Lessons from a nanobody designed against a MarR family regulator

The target is a MarR family transcriptional regulator from Streptomyces, possibly just one domain of it.

Target sequence: MITPTKGIAPDRCLLAVGAQVLLQLDEPRSVSQTWARLKTWRAGHGHSSPVSFGWFVLALDVLYSMGAIELDQDILVARSMHAAPLER

Starting nanobody, numbered sequentially along the chain: EVQLVESGGGLVQPGGSLRLSCAASGRTFGIFAMGWFRQAPGQEREFVALITLRLGLKDYSDSAKGRFTISRDNAKNTVYLQMNSLKPEDTGVYFCAAQDRASVDFDYWGQGTQVTVSS

The two are predicted to dock like this:
């Protein structure tokens, strides 16, 4: 389980960032397109706390480990978590 | 519980190259990312580079882009920082760091390896 670090706003929590990333993947998108959309989305939804690109890529790794996304040749695709790999 | 050991630091002339290594041992199963930070005398520790361990995604500081490359050896829980075109401002202690999946920050830190770039 990933938990927020003390002093980090809830919307900057790695799990929270991951959920926001999934909102950007209504269709397959490149890593860079997804990042650009996330930044715009956060600005438009009152999230004043900055999220670094490093946090974004960490969030992607978490989502992948949960079976929530796949990355194929720079294209991120959201996946159903009920079909997550059983052997991972 | 995770131990990080850096190596590869040293004295190098401007324009030169160094390759830093960081070997992780112990309970490494839960490590999500590894990276490098550096600290010059009298300065705060600053981010240099990271690599995520499942997807292999990378991020670099502005000062590292184009000159430094982070990579990993999947079989050995080891990450490398190839530093090219070194400048005197790159001088400092370079720390390896690792992020556990139970935390959103880098929880494990090595002892650091000195990099000195002097003409």
């Amino acid at each position: 389980m990933i938990t927020p670090t003390k002093g980090i706003a809830p919307d900057r929590c790695l799990l929270a960032v991951g959920a926001q990333v999934l909102l950007q993947l209504d269709e397959p998108r490149s890593v860079s397109q997804t990042w650009a959309r996330l930044k715009t989305w956060r600005a438009g939804h009152g999230h004043s706390s900055p999220v670094s690109f490093g946090w974004f890529v960490l969030a992607l790794d978490v989502l992948y480990s949960m079976g929530a996304i796949e990355l194929d040749q720079d294209i991120l695709v959201a996946r159903s978590m009920h079909a997550a790999p059983l052997e991972r | 519980e995770v131990q990080l050991v850096e190596s590869g630091g040293g004295l190098v002339q401007p324009g030169g190259s160094l390759r830093l290594s960081c070997a992780a041992s112990g309970r490494t199963f839960g490590i999500f990312a590894m990276g490098w930070f550096r600290q010059a005398p009298g300065q705060e520790r600053e981010f240099v580079a990271l690599i995520t361990l499942r997807l292999g995604l990378k991020d670099y500081s502005d000062s590292a882009k184009g000159r430094f490359t982070i990579s990993r050896d999947n079989a050995k829980n080891t990450v490398y920082l190839q530093m090219n075109s070194l400048k005197p401002e790159d001088t400092g202690v370079y720390f390896c760091a690792a992020q556990d999946r139970a935390s959103v920050d880098f929880d494990y830190w090595g002892q650091g390896t000195q990099v000195t770039v002097s003409s």

All structures and binding changes described here come from computer prediction, with no laboratory measurement.

We begin with the nanobody's CDR2 loop. The starting design has no reliable modelled position on the target, so its residues have no known partners. What does T52->I/D59->T do?

Prediction: The variant is predicted to bind worse. Its placement is still uncertain, and we cannot tell which replacement is responsible.

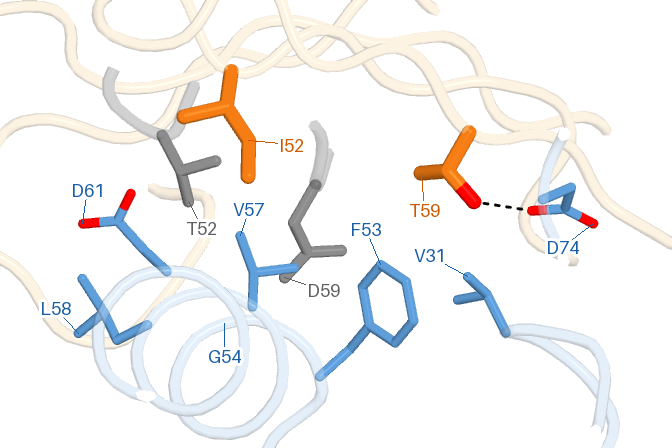
T52->I/D59->T with target V57, L58 and D61 among the residues drawn, the old side chains in gray, the new in orange and the target's in blue. Here and below, any dashes link polar atoms that lie close in one sampled model; some don't hold up in repeat predictions, and the text doesn't count them.

Nanobody L55, also in CDR2, likewise has no known partners yet. What if L55->M swaps its branched side chain for a more flexible one?

Prediction: Predicted binding is reduced. No dependable complex emerges, so contacts cannot explain the loss.

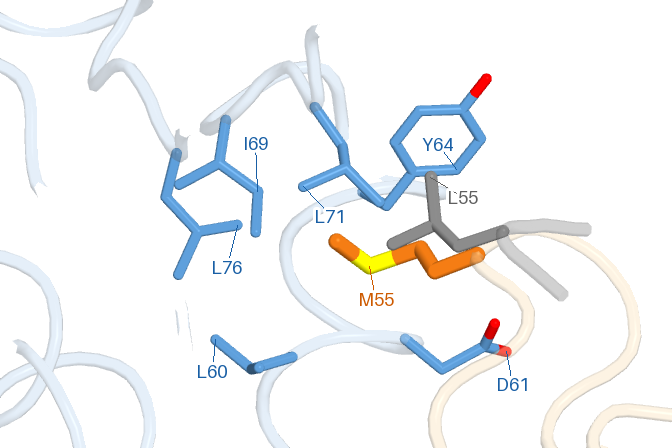
L55->M with target L60, Y64 and L71 among the residues shown.

How about T52->I/S103->A, which removes a hydroxyl group from both CDR2 and CDR3 of the starting design?

Prediction: The predicted effect is negative. The binding mode stays unresolved, and the two replacements cannot be judged separately.

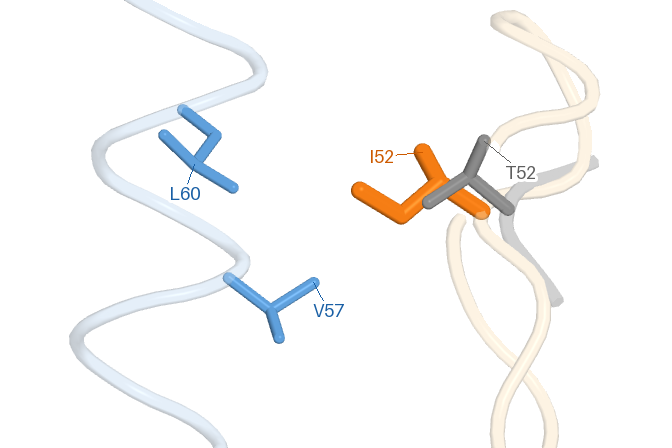
T52->I with target V57 and L60, the old binder laid onto the new pose.

Proline restricts a backbone and lacks an amide hydrogen. What happens with L57->P in the nanobody's CDR2?

Prediction: This is expected to be a weaker binder. Neither version docks convincingly, which leaves the cause open.

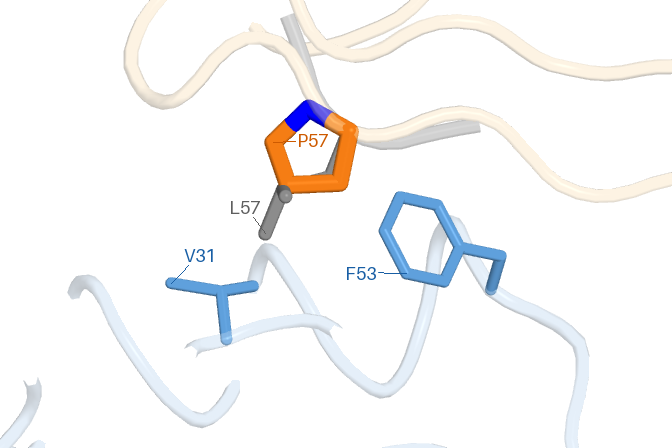
L57->P with target V31 and F53, the old binder laid onto the new pose.

And what of L57->T, a small polar side chain in the same place?

Prediction: It is expected to reduce affinity, again without a trustworthy placement. Both replacements shrink the leucine, so its hydrophobic bulk may matter.

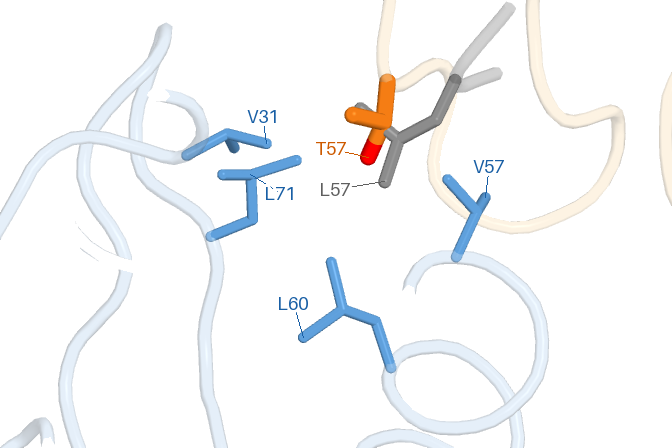
L57->T with target V31, V57, L60 and L71.

In CDR3, R101 is long and positively charged, and its contacts too are unknown. What follows if R101->G removes the side chain altogether?

Prediction: The nanobody is predicted to bind far better, and it now has a credible position on the target. G101 only grazes target L14 and V62. Arginine may have been too bulky or too charged beside these hydrophobic residues, or glycine may let the loop bend more suitably. This becomes the best design so far.

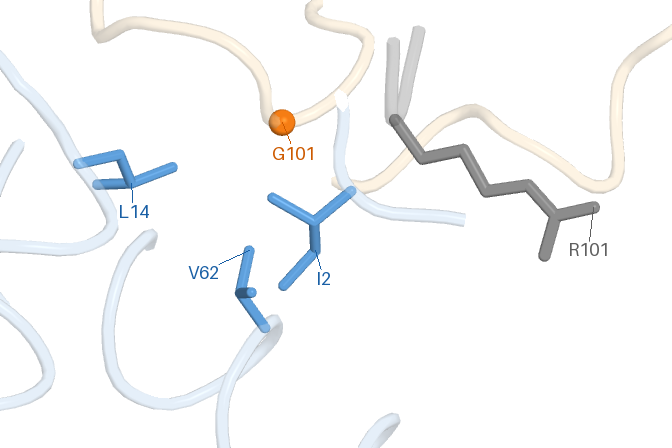
R101->G with target I2, L14 and V62.

In that design, Q99 of CDR3 rests against target L58. With a leucine for a neighbor, how does the hydrophobic replacement Q99->V fare?

Prediction: Predicted binding is sharply reduced. Valine still meets target L58, so that contact does not explain the drop. Perhaps the loop needs a polar amide here, or tolerates branching near the backbone poorly.

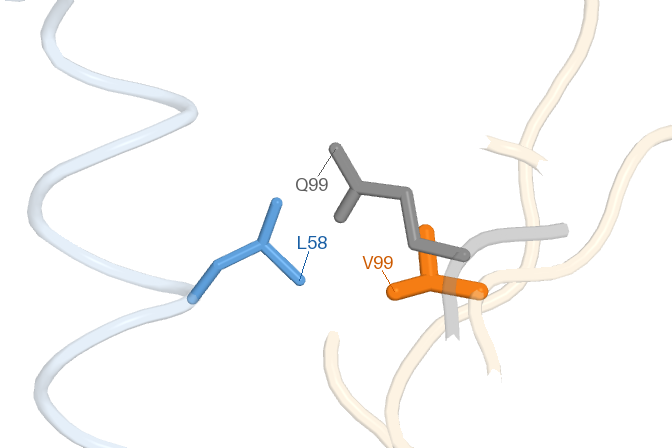
Q99->V with target L58.

Nanobody L53, in CDR2, makes only glancing contact with target D61. What does the larger ring of L53->Y bring?

Prediction: The variant is expected to be a weaker binder. Tyrosine also just brushes target D61, and the contacts offer no clear reason for the decline.

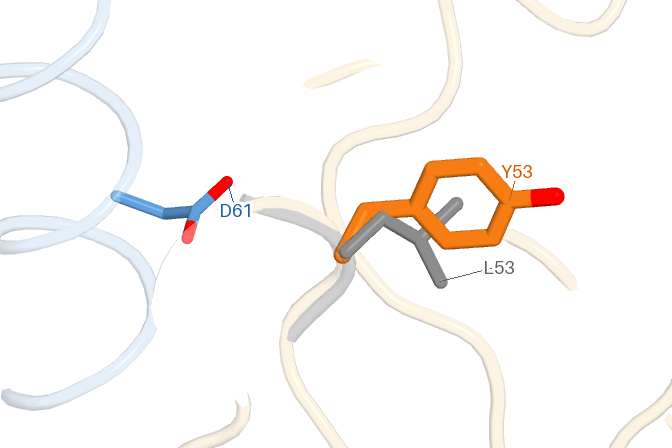
L53->Y with target D61.

Over in CDR1, F32 lies against target D61, V62 and S65. What would you expect from F32->N, which is smaller and polar?

Prediction: It is expected to enhance affinity, although N32 keeps only light contact with target D61 and V62. Possibly the ring crowded this partly polar patch, and asparagine lets the other loops settle. We carry N32 forward with G101.

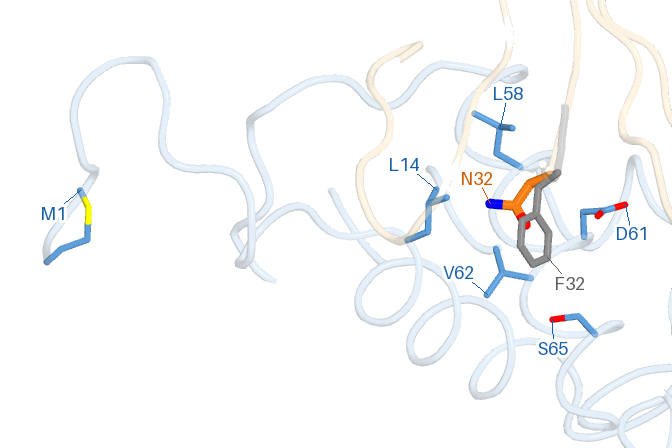
F32->N with target L58, D61, V62 and S65 among the residues shown.

R54 in CDR2 sits against target D61, Y64 and S65, forming both a salt bridge and a backbone hydrogen bond with D61. How does R54->Y compare?

Prediction: It is predicted to bind worse. Tyrosine keeps the same neighbors and the backbone hydrogen bond, but a neutral side chain cannot form the salt bridge. That lost charge pair is the likely cause.

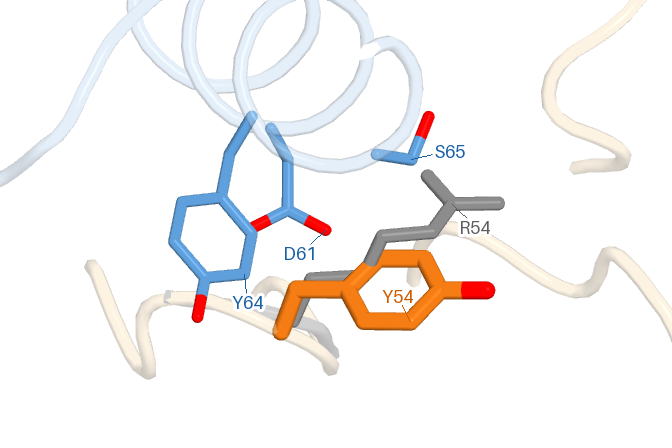
R54->Y with target D61, Y64 and S65.

Nanobody D59 nestles against target F53 and G54 and hydrogen bonds to the G54 backbone. What happens when D59->E keeps the charge and adds one carbon?

Prediction: Predicted binding is reduced. The hydrogen bond and the contact with target F53 survive, and nanobody L55 gains a contact with target D61, but the close fit against G54 is lost. The shorter aspartate seems better matched to this spot.

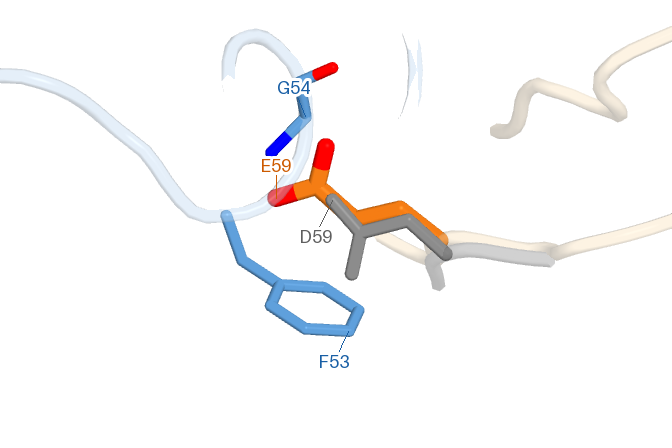
D59->E with target F53 and G54.

In the best design so far, N32 lightly touches target D61 and V62, while Q99 leans on target L58. What if both become larger and more hydrophobic, with N32->L/Q99->W?

Prediction: The predicted effect is strongly negative, and the nanobody no longer docks reliably. Crowding is plausible, as is the loss of the polar amides, but neither replacement can be singled out.

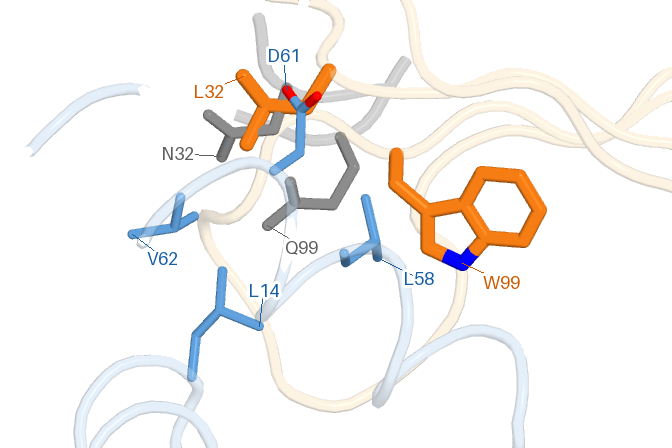
N32->L/Q99->W with target L14, L58, D61 and V62.

We can now see that nanobody L55 sits among target L60, Y64 and L71, with a backbone hydrogen bond to target D61. How does this hydrophobic site respond to L55->F?

Prediction: The variant is expected to be a much weaker binder, with no dependable placement. Since methionine also fared worse in the starting design, the site probably selects for leucine's shape as well as its hydrophobicity.

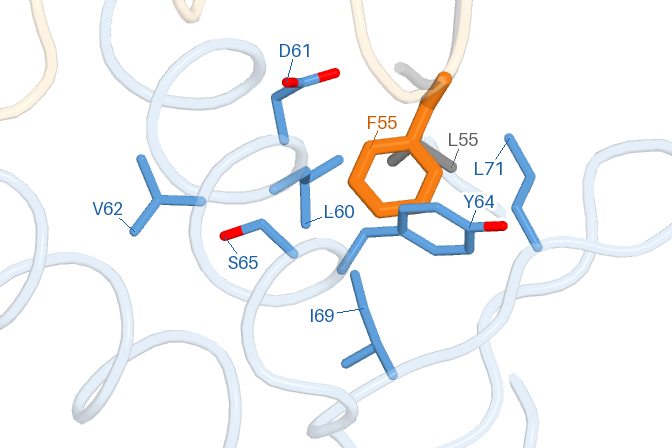
L55->F with target L60, Y64 and L71 among the residues shown, the variant laid onto the earlier design's pose.

Nanobody D59 holds its contacts with target F53 and G54, while A102 in CDR3 shares a backbone-to-backbone hydrogen bond with target L14. What comes of D59->T/A102->E?

Prediction: This pair is expected to reduce affinity greatly. E102 keeps the backbone bond and reaches target L15, and nanobody S103 now meets target I8. T59, however, retains only target F53 and loses the hydrogen bond to G54. Either that loss or a charge beside hydrophobic L15 could be costly.

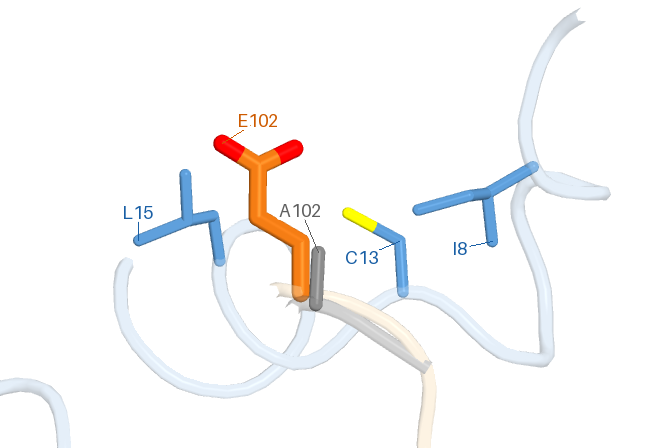
A102->E with target I8, C13 and L15.

K58 in CDR2 only skims target F53, and A102 has its backbone bond to target L14. What about K58->I/A102->L?

Prediction: Predicted binding is improved. I58 remains at the fringe of target F53. L102 keeps the backbone bond and rests against target L15, while nanobody S103 picks up target I8. The previous step made those same new contacts, but here the side chain beside L15 is hydrophobic and nanobody D59 is intact. That may explain the gain, though I58 could also contribute. Both replacements join the best design so far.

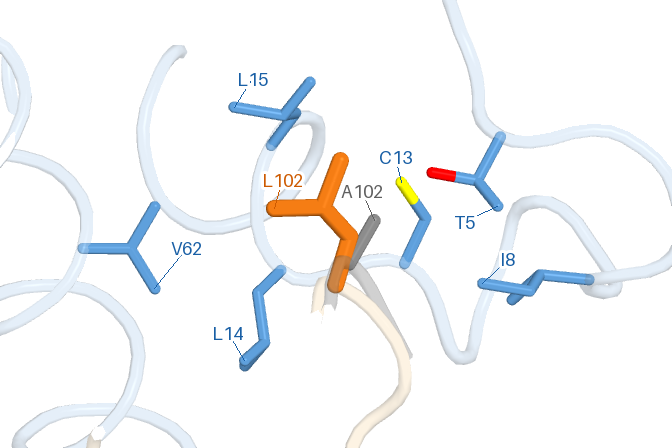
A102->L with target I8, L14 and L15 among the residues shown.

Return to nanobody Q99, still against target L58. What does Q99->N do, keeping the amide on a shorter side chain?

Prediction: Predicted binding is essentially unchanged. N99 still touches target L58, which gains contacts with nanobody T52 and F106 and a hydrogen bond from N32 to its backbone. Meanwhile nanobody L102 loses target L15, so gains and losses may cancel. The result fits a preference for an amide here, and Q99 stays.

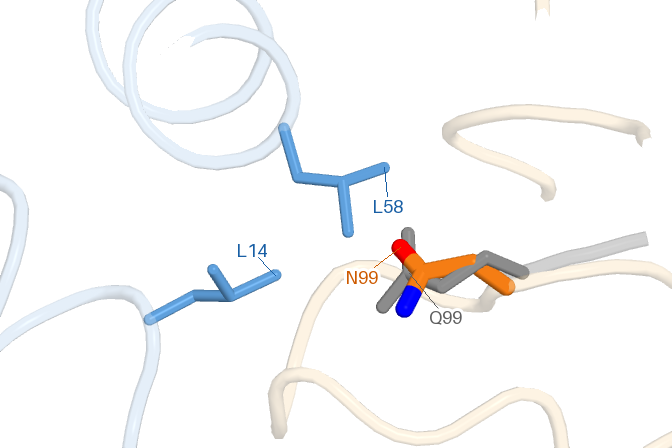
Q99->N with target L14 and L58.

The best design overall carries F32->N/K58->I/R101->G/A102->L. It has a confidently modelled interface and is predicted to bind far better than the start.

Final nanobody: EVQLVESGGGLVQPGGSLRLSCAASGRTFGINAMGWFRQAPGQEREFVALITLRLGLIDYSDSAKGRFTISRDNAKNTVYLQMNSLKPEDTGVYFCAAQDGLSVDFDYWGQGTQVTVSS

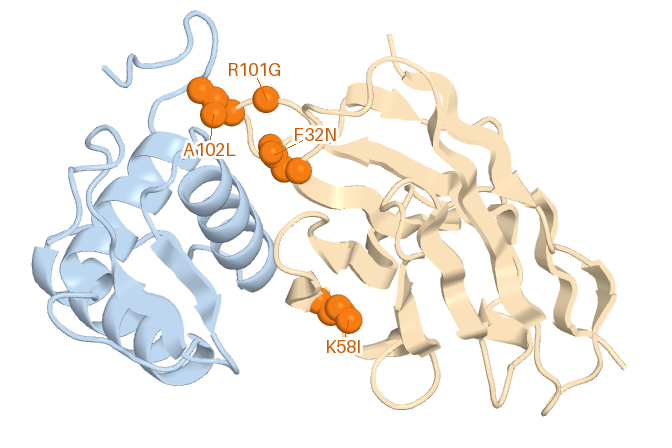
The whole final complex, with the target in pale blue, the nanobody in pale orange and the side chains that differ from the start as orange spheres.

So what does this target want from a binder? In CDR2, the predictions favor polar partners for target D61: a hydrogen bond from T52 and a salt bridge from positively charged R54. They favor leucines at nanobody positions 55 and 57, which together cover target V57, L60, Y64 and L71, and a short aspartate at 59 for the backbone of target G54.

In CDR3, they favor an amide at 99 beside target L58, glycine at 101 and, less certainly, leucine at 102 against target L15. Nanobody L102 and V104 form backbone hydrogen bonds with target L14 and R12. V104 also lies against target L14 and W55, S103 meets target I8, and D105 forms a salt bridge with target R12, although no step tests V104 or D105.

On the nanobody, the predictions argue against arginine at 101, valine at 99, a longer acid at 59, and aromatic rings at 32, 53, 54 or 55. Matching shape and charge appears to count for more than adding bulk.